Engineering a nanobody onto a Thermococcus beta-propeller face: what each mutation does

The difficulty with this site is that it is greasy and charged at once. The target is a PQQ-binding-like beta-propeller repeat protein from Thermococcus, and the sequence used here may be only one domain of it. On the face in question, M1, F3, I45 and W86 offer hydrophobic surface, while E17, E59, E104 and E106 bring negative charge close by. K108 adds a positive charge, and glycine-rich loops leave little side chain to grip. A binder has to cover the greasy part without burying the acids unanswered.

Target: MVFDVVSTEKGILLAGERDGEFYVAKLGEKNEINWEKSFENGAAIVLEPVKRGILVGGELHGRAVLVKISKEGELLWKKELWENGWIQVVKQDGDRLFAAGVIESEGKGYMGIEFLKEGIL

The binder is a nanobody, numbered sequentially along the chain shown. Its three binding loops are CDR1, CDR2 and CDR3.

Starting binder: QVQLVESGGGLVQAGGSLRLSCAASGRTFSLFAMGWFRQAPGKERESVAAIRWFGGSTHYADSVKGRFTISRDNSKNTVYLQMNSLKPEDTAVYYCAAVEVLGVLTPETAQYWGQGTQVTVSS

Backbone model:
Amino acid sequence: MVFDVVSTEKGILLAGERDGEFYVAKLGEKNEINWEKSFENGAAIVLEPVKRGILVGGELHGRAVLVKISKEGELLWKKELWENGWIQVVKQDGDRLFAAGVIESEGKGYMGIEFLKEGIL
Amino acid sequence: QVQLVESGGGLVQAGGSLRLSCAASGRTFSLFAMGWFRQAPGKERESVAAIRWFGGSTHYADSVKGRFTISRDNSKNTVYLQMNSLKPEDTAVYYCAAVEVLGVLTPETAQYWGQGTQVTVSS
């Protein structure tokens, strides 16, 4: 399942889920697969390319996460933002970065938002 | 479209167990979550348990935590509800439901519903 597609200077990035796993891929200018990565159980929902890699919001093991990967698809770090839910928005605004999504509590969804320091870029 | 078919309901004594099944057919690759709701006579339909189609993330109502377990078999497009230590208060029609969009599965967000299966727990 594909949740996000982002154009890059030299191709496109895909975020989604493959066989229950958090999935990211890069296609080149001729739509060839440059790389693809599957991680733990979950889904990659949103992509935000940044200066030194790609931020990926989504869900791992039911937890709302932000993941940073290199432009070559290697995991740099992952950060849990809240225990139940997912991230579906990641945006840069100058030096500010924020992530937003759903906090799941007692069978209901609530809006969650996290403001992130520039050093995460 | 998606079709949901429940099975496994019935009559059971308090303290007993039942396993409900919900088979999904059609365009199941677009589902975000599936789950179980229940409605007792004279009451509103309430959430019981939910599971995301990918990743296996689960949620339970407080009244069933530790007694009920939701699970899925992707090879059969089927979601299960294992109900243990059943109480008379669990007596209800149990409905399977699903949602395609990003969101939490609730009675208001559900896009597909099964016909329901009766569970009756006797004293």

Everything below, poses and binding calls alike, comes out of structure prediction; none of it has been measured.

In the starting model, F32 in CDR1 lies against target F3 and W86. In CDR2, R52 forms salt bridges with E59 and E104 and also covers W86, F54 sits over F3, E17, G42 and A43, and H59 contacts E106 and G107, with a side-chain H-bond to the G107 backbone. In CDR3, L102 meets F3 and I45, while V104 meets W86, E104, K108 and G109. This is the first reference.

The first candidate carries G55->S in CDR2 plus L102->I, G103->S and V104->G in CDR3. In the reference, G55 makes only slight contact with G20, N41 and G42, G103 grazes W86, and L102 and V104 have the contacts just given. Entry for this set: relative to the reference, predicted binding deteriorates. The model no longer places the binder with confidence, so new contacts can't be read. V104->G removes a side chain that covered several target residues, which may contribute, but the four changes can't be separated. The reference stays.

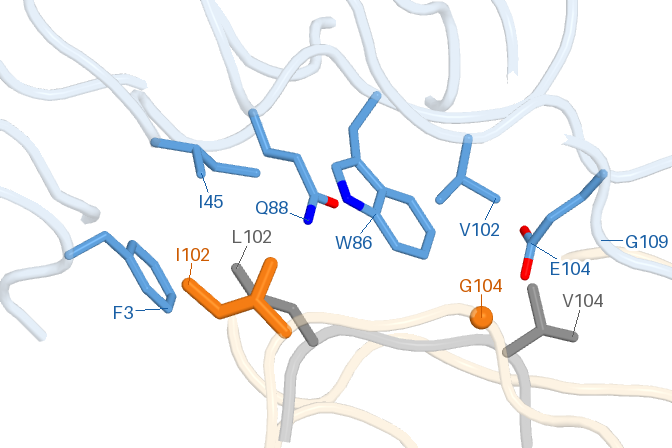
L102->I and V104->G near target F3, I45, W86 and E104, with the old side chain in gray, the new one in orange and the target's residues in blue. Here and below, any dashes link polar atoms that lie close in one sampled model; the text counts only contacts that most of the models share.

Next come S30->T (CDR1), F54->I and S57->D (CDR2) and G103->R (CDR3). S30 lightly touches M1, S57 lightly touches G62, G103 grazes W86, and F54 covers F3, E17, G42 and A43. What this combination does to predicted binding is weaken it. Again the pose is uncertain. S57->D adds negative charge to a binder facing an acidic surface, a plausible handicap, though nothing here isolates it. The reference is kept.

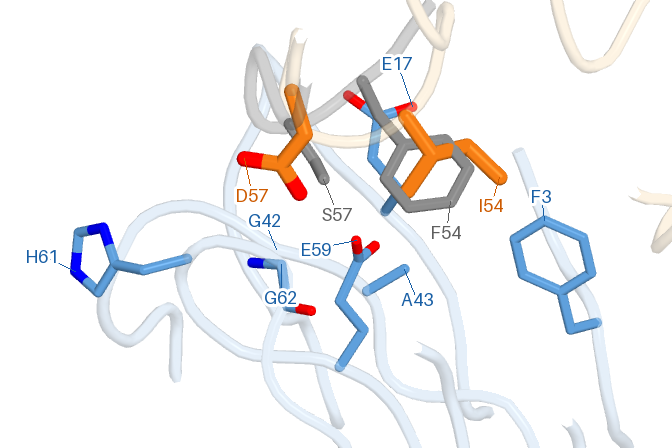
F54->I and S57->D near target F3, E17, G42 and G62.

The following candidate has F29->R, S30->I and L31->K in CDR1, with F54->I in CDR2. F29, S30 and L31 all make slight contact with M1, and F54 has its broad contact as before. Once these mutations are adopted, the binder is predicted to bind the target more loosely. No reliable arrangement emerges for the new residues. Two positive charges near the hydrophobic M1 could be a poor match, but F54->I changes at the same time. The reference doesn't move.

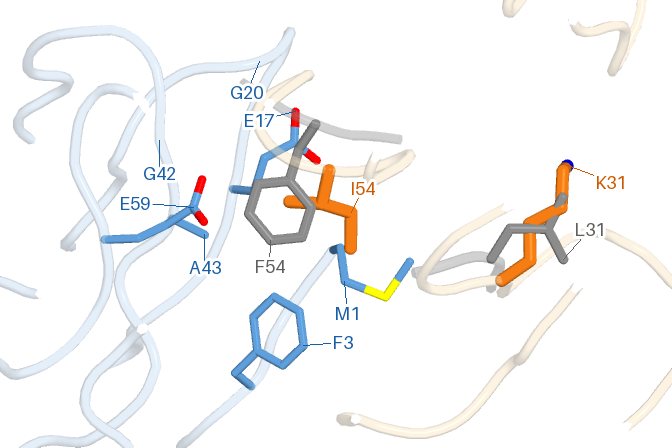
F54->I and L31->K near target M1, F3, E17 and A43.

Now a single mutation, G55->S in CDR2, where the glycine only brushes G20, N41 and G42. G55->S leaves the binder's predicted hold on the target tighter than the reference's. S55 makes an H-bond to E59 and rests against it, while F54 gives up its contact with A43. A small polar side chain that can H-bond to an acid probably explains the gain. This candidate becomes the reference.

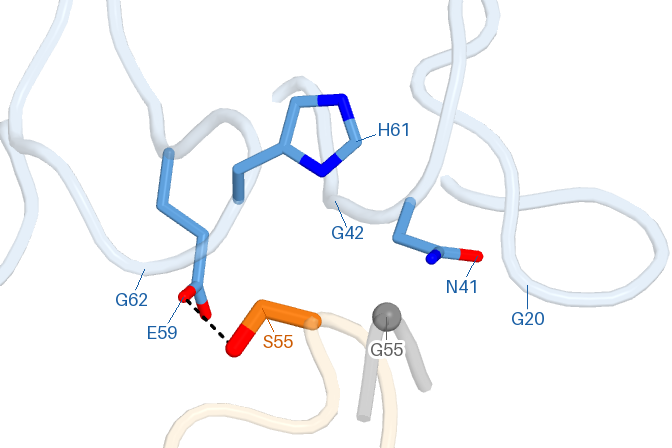
G55->S near target G42, E59, H61 and G62.

L102->G and L105->V, both in CDR3, come together. In the new reference, L102 reaches F3, I45, W86 and Q88, and L105 just touches G107. After this pair, the predicted affinity for the target is much lower. The pose is lost too. Glycine has no side chain to cover that hydrophobic patch, which is the likelier cause, although L105->V isn't tested separately. The reference holds.

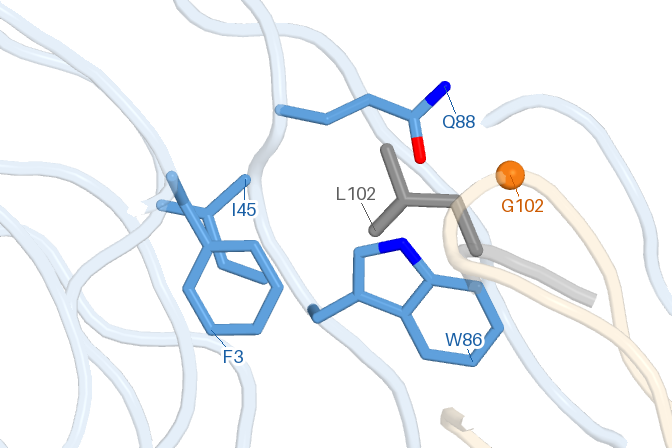
L102->G near target F3, I45, W86 and Q88.

F32->W in CDR1 replaces a phenylalanine that sits on F3 and W86. With the reference as the baseline, F32->W raises predicted affinity for the target. W32 contacts F3, A43, I45, E59 and W86. Around it, S57 gains an H-bond to N84 and H59 regains one to the G107 backbone, while F54 loses M1 and F3 and V104 loses W86. The larger aromatic surface probably outweighs those losses. W32 is carried forward.

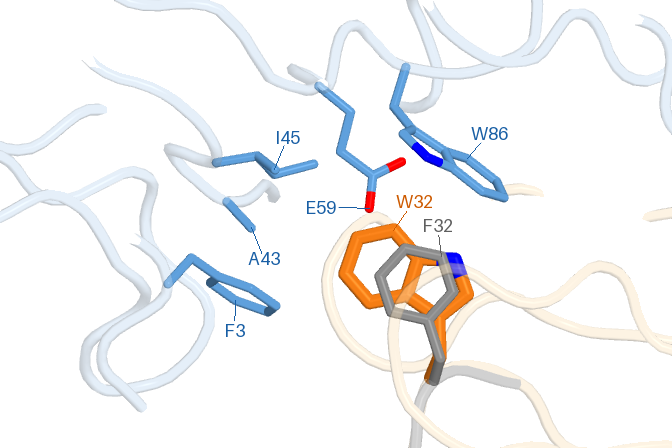
F32->W near target F3, A43, I45, E59 and W86.

The next candidate pairs L102->F with G103->S in CDR3. L102 now touches I45, W86 and Q88, and G103 grazes W86. Entry for L102->F with G103->S: relative to the reference, predicted binding improves. F102 contacts F3, I45 and W86, S103 still only grazes W86, and V104 is back on W86, though W32 lets go of F3. An aromatic ring suits a patch made of F3, I45 and W86, so F102 is the likelier contributor, but the pair isn't split. Both mutations join the reference.

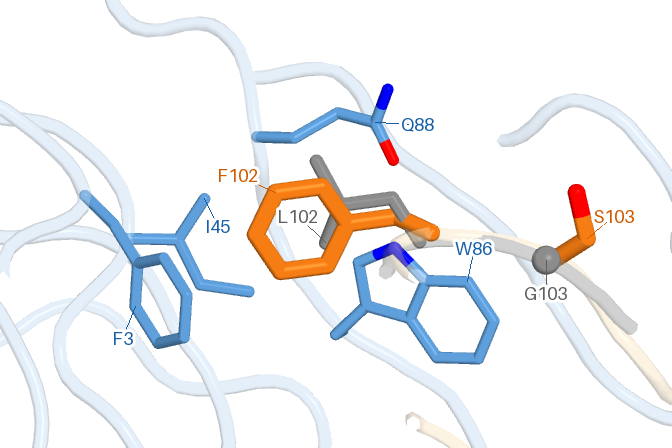
L102->F and G103->S near target F3, I45, W86 and Q88.

Four mutations follow: S30->H in CDR1, F54->L and S55->Q in CDR2, and F102->M in CDR3. S30 lightly touches M1, F54 covers E17 and G42, S55 H-bonds to E59 and contacts E59 and H61, and F102 covers F3, I45 and W86. What the set does to predicted binding is weaken it severely. M102 keeps its predecessor's contacts, H30 still just touches M1, and L54 meets M1 and E17. Q55, however, makes a backbone H-bond to N41 and sits on G42 and A43, away from E59. Losing that polar contact may matter, but the blame can't be assigned. The reference survives.

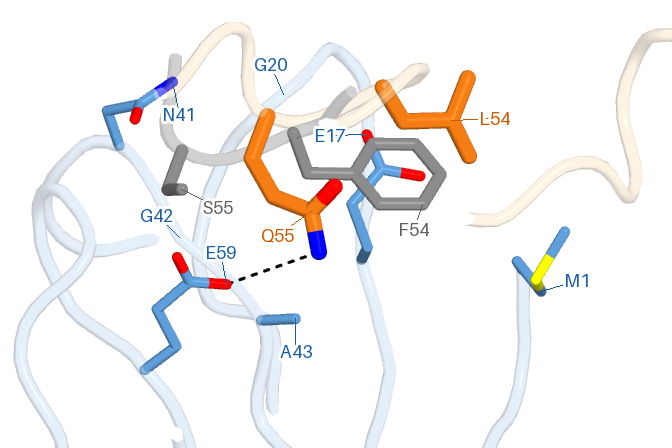
S55->Q and F54->L near target M1, E17, N41, G42 and E59.

S57->R in CDR2 is tried alone, replacing a serine that H-bonds to N84. Once S57->R is adopted, the binder is predicted to bind the target about as before. R57 contacts G62 and N84, forms a salt bridge with E83 and H-bonds to the E83 backbone. Those contacts suit a positive side chain, and they don't explain why no gain appears. The reference is unchanged.

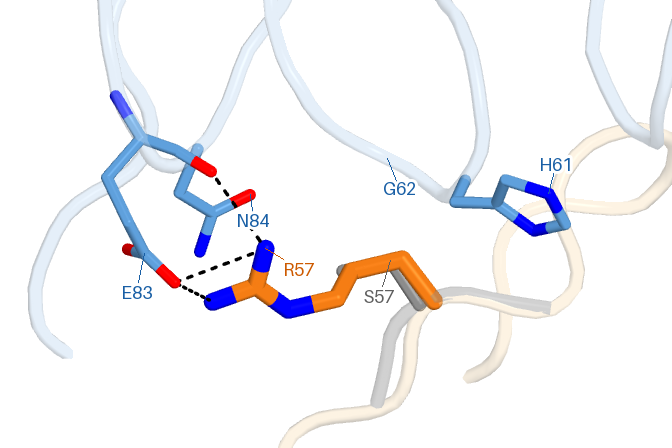
S57->R near target G62, E83 and N84.

F29->I (CDR1) and R52->K (CDR2) come next. F29 sits on M1. R52 has salt bridges with E59 and E104, H-bonds to N84 and to the backbones of G62 and G85, and contact with W86. This pair leaves the binder's predicted hold on the target far looser than the reference's. I29 stays on M1, and K52 keeps both salt bridges and W86 but none of the H-bonds. Lysine has fewer H-bonding groups than arginine, which may be the problem, with F29->I still a possible factor. The pair is dropped.

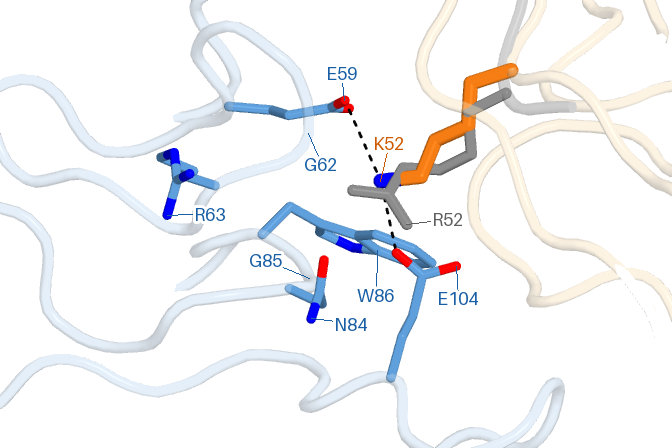
R52->K near target E59, G62, N84, W86 and E104.

S55->Y in CDR2 replaces the serine that H-bonds to E59 and touches E59 and H61. After S55->Y, the predicted affinity for the target is much lower. Y55 contacts H61 and G62 but has nothing with E59. F54 gains F3, while W32 loses A43 and S57 loses N84. The bulky ring probably doesn't fit where a small polar group did. S55 remains.

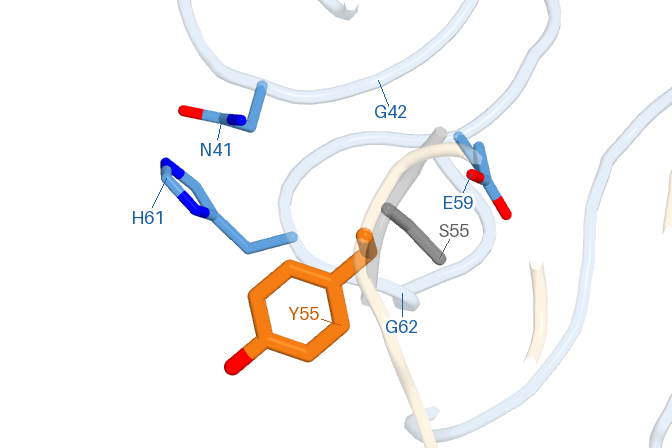
S55->Y near target E59, H61 and G62.

F102->R in CDR3 replaces the phenylalanine on F3, I45 and W86. With the reference as the baseline, F102->R lowers predicted affinity for the target. R102 still touches I45 and W86 but not F3. W32 gains F3 and V104 gains G107, while W32 loses A43 and V101 loses F3. Setting a charge on a hydrophobic patch is a likely cost. F102 remains.

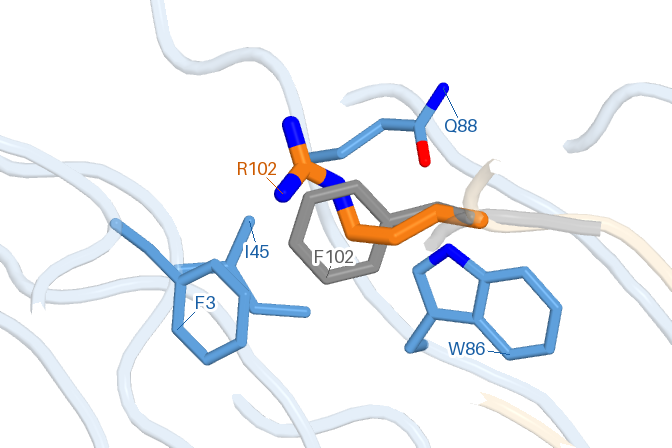
F102->R near target F3, I45 and W86.

F29->I in CDR1 is now tested alone, at the residue that sits on M1. Entry for F29->I: relative to the reference, predicted binding persists essentially unchanged. I29 still covers M1, though S57 loses its H-bond to N84. Either hydrophobic side chain seems to serve there. That also points to R52->K as the main cause of the earlier pair's large loss. The reference keeps F29.

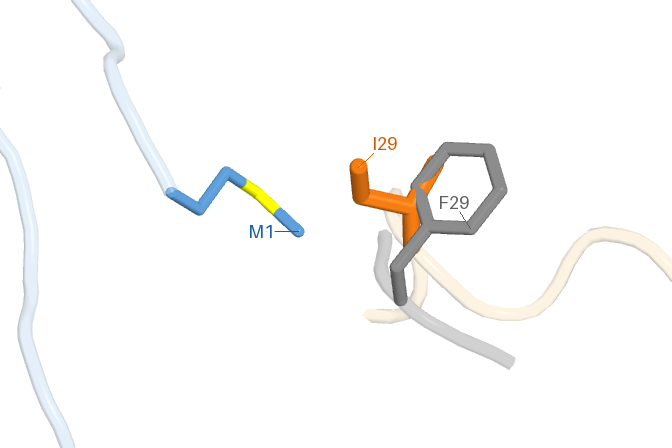
F29->I near target M1.

H59->L in CDR2 removes a histidine that contacts E106 and G107 and H-bonds to the G107 backbone. What H59->L does to predicted binding is weaken it greatly. L59 only grazes E104 and G107, and S57 loses N84. Leucine can't H-bond through its side chain and offers little to an acidic edge, a reasonable explanation. H59 stays.

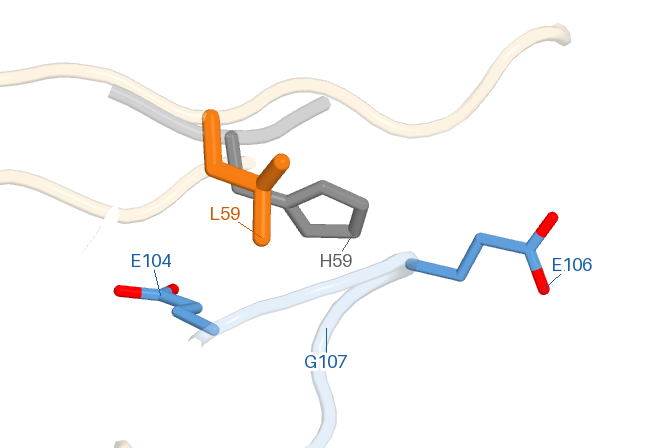
H59->L near target E104, E106 and G107.

S55->N in CDR2 swaps one small polar residue for a slightly larger one, where S55 H-bonds to E59 and touches E59 and H61. Once S55->N is adopted, the binder is predicted to bind the target much more loosely. N55 keeps the H-bond to E59 but loses the close contact with E59 and H61. R52 loses its H-bonds to N84 and the G62 backbone, and S57 loses N84. The extra size may disturb the neighbors. S55 is retained.

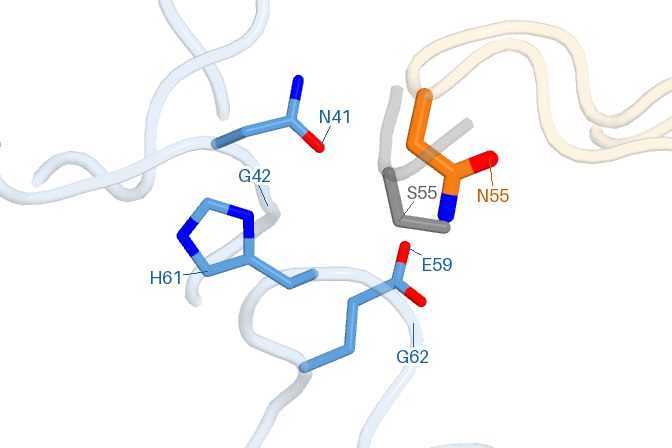
S55->N near target E59, H61 and G62.

The next set is R52->H and F54->Y in CDR2 with F102->E and S103->L in CDR3. R52 has its salt bridges to E59 and E104, its H-bonds and W86; F54 covers E17 and G42; F102 covers F3, I45 and W86; S103 grazes W86. The set leaves the binder's predicted hold on the target far looser than the reference's. No dependable pose results. F102->E would put a negative charge by a greasy patch, and R52->H gives up arginine's dependable positive charge; either could hurt, and neither is isolated. The reference stands.

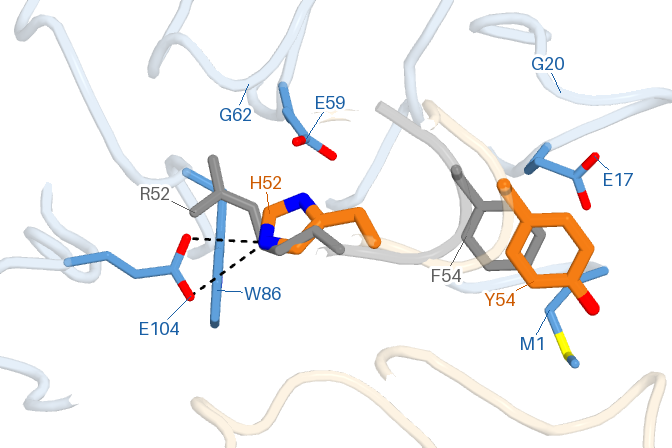
R52->H and F54->Y near target E17, E59, W86 and E104.

L31->I (CDR1), S57->R and H59->Y (CDR2) and P107->L (CDR3) arrive together. L31 and P107 have no lasting contact with the target, S57 H-bonds to N84, and H59 contacts E106 and G107 with its H-bond to the G107 backbone. After these mutations, the predicted affinity for the target is higher. R57 makes the same E83, G62 and N84 contacts as when tried alone. Y59 stays on E106 and G107 without the H-bond, and I31 and L107 still lack steady contact. As S57->R alone changes little, the gain probably needs one or more of the others, and the contacts don't say which. All four enter the reference.

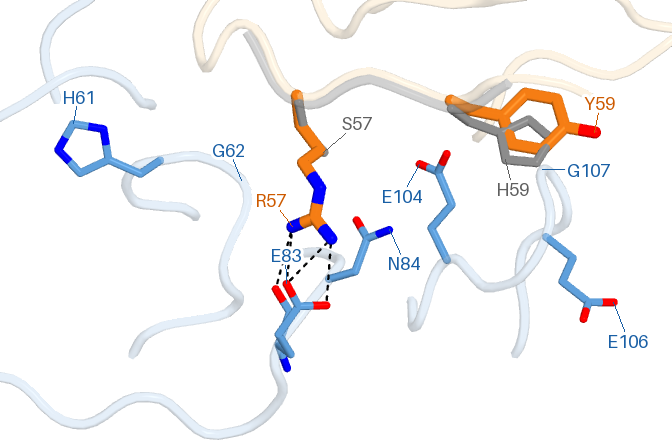
S57->R and H59->Y near target G62, E83, N84, E106 and G107.

Last, R52->S and S55->N in CDR2 join S103->D and V104->L in CDR3. R52 bridges E59 and E104, H-bonds to N84 and the G62 backbone and covers W86; S55 H-bonds to E59 and touches H61; S103 grazes W86; V104 contacts W86, E104, K108 and G109. With the reference as the baseline, this set greatly lowers predicted affinity for the target. The pose is not trustworthy. Serine can't replace arginine's charge between two acids, and S55->N is already costly alone in the earlier background, so several causes may overlap. The reference is final.

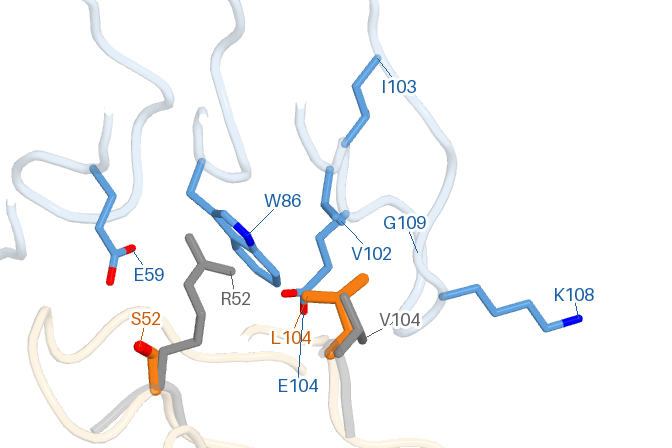
R52->S and V104->L near target E59, W86, E104 and K108, with the variant laid onto the earlier design's pose.

The best design overall is therefore the one with L31->I, F32->W, G55->S, S57->R, H59->Y, L102->F, G103->S and P107->L, predicted to bind far better than the starting binder.

Final binder: QVQLVESGGGLVQAGGSLRLSCAASGRTFSIWAMGWFRQAPGKERESVAAIRWFSGRTYYADSVKGRFTISRDNSKNTVYLQMNSLKPEDTAVYYCAAVEVFSVLTLETAQYWGQGTQVTVSS

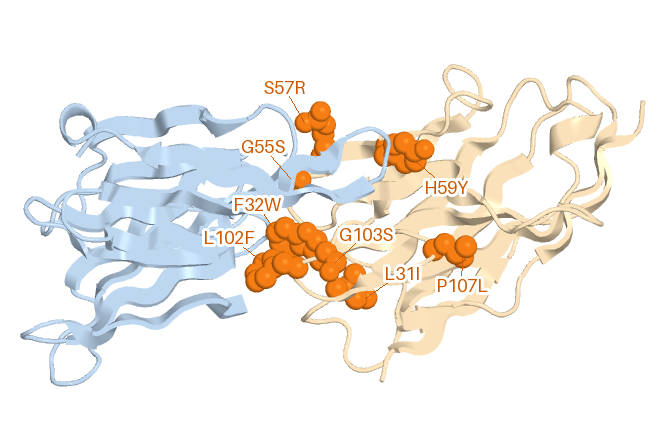
The whole final complex, with the target in pale blue, the binder in pale orange and the side chains that differ from the start as orange spheres.

So what does this target want? The predictions favor large aromatics over the greasy patch: W at 32, where the swap is tested alone, and F at 102, where R is worse alone and G, M and E appear only in losing groups. Position 52 favors arginine, between E59 and E104; even lysine looks costly, and H and S fail only in company. Position 55 favors serine, small and polar beside E59, since N and Y each lose heavily alone. Position 59 needs a side chain that engages E106 and G107: H and Y both serve, L does not. Arginine at 57 finds E83 but shows no clear benefit by itself, and position 29 accepts F or I against M1. Keeping F54 and V104 is the cautious choice, since their replacements appear only in losing groups. What to avoid is charge on the F3, I45 and W86 patch, bulk at 55, and anything that strips the positive charge from 52.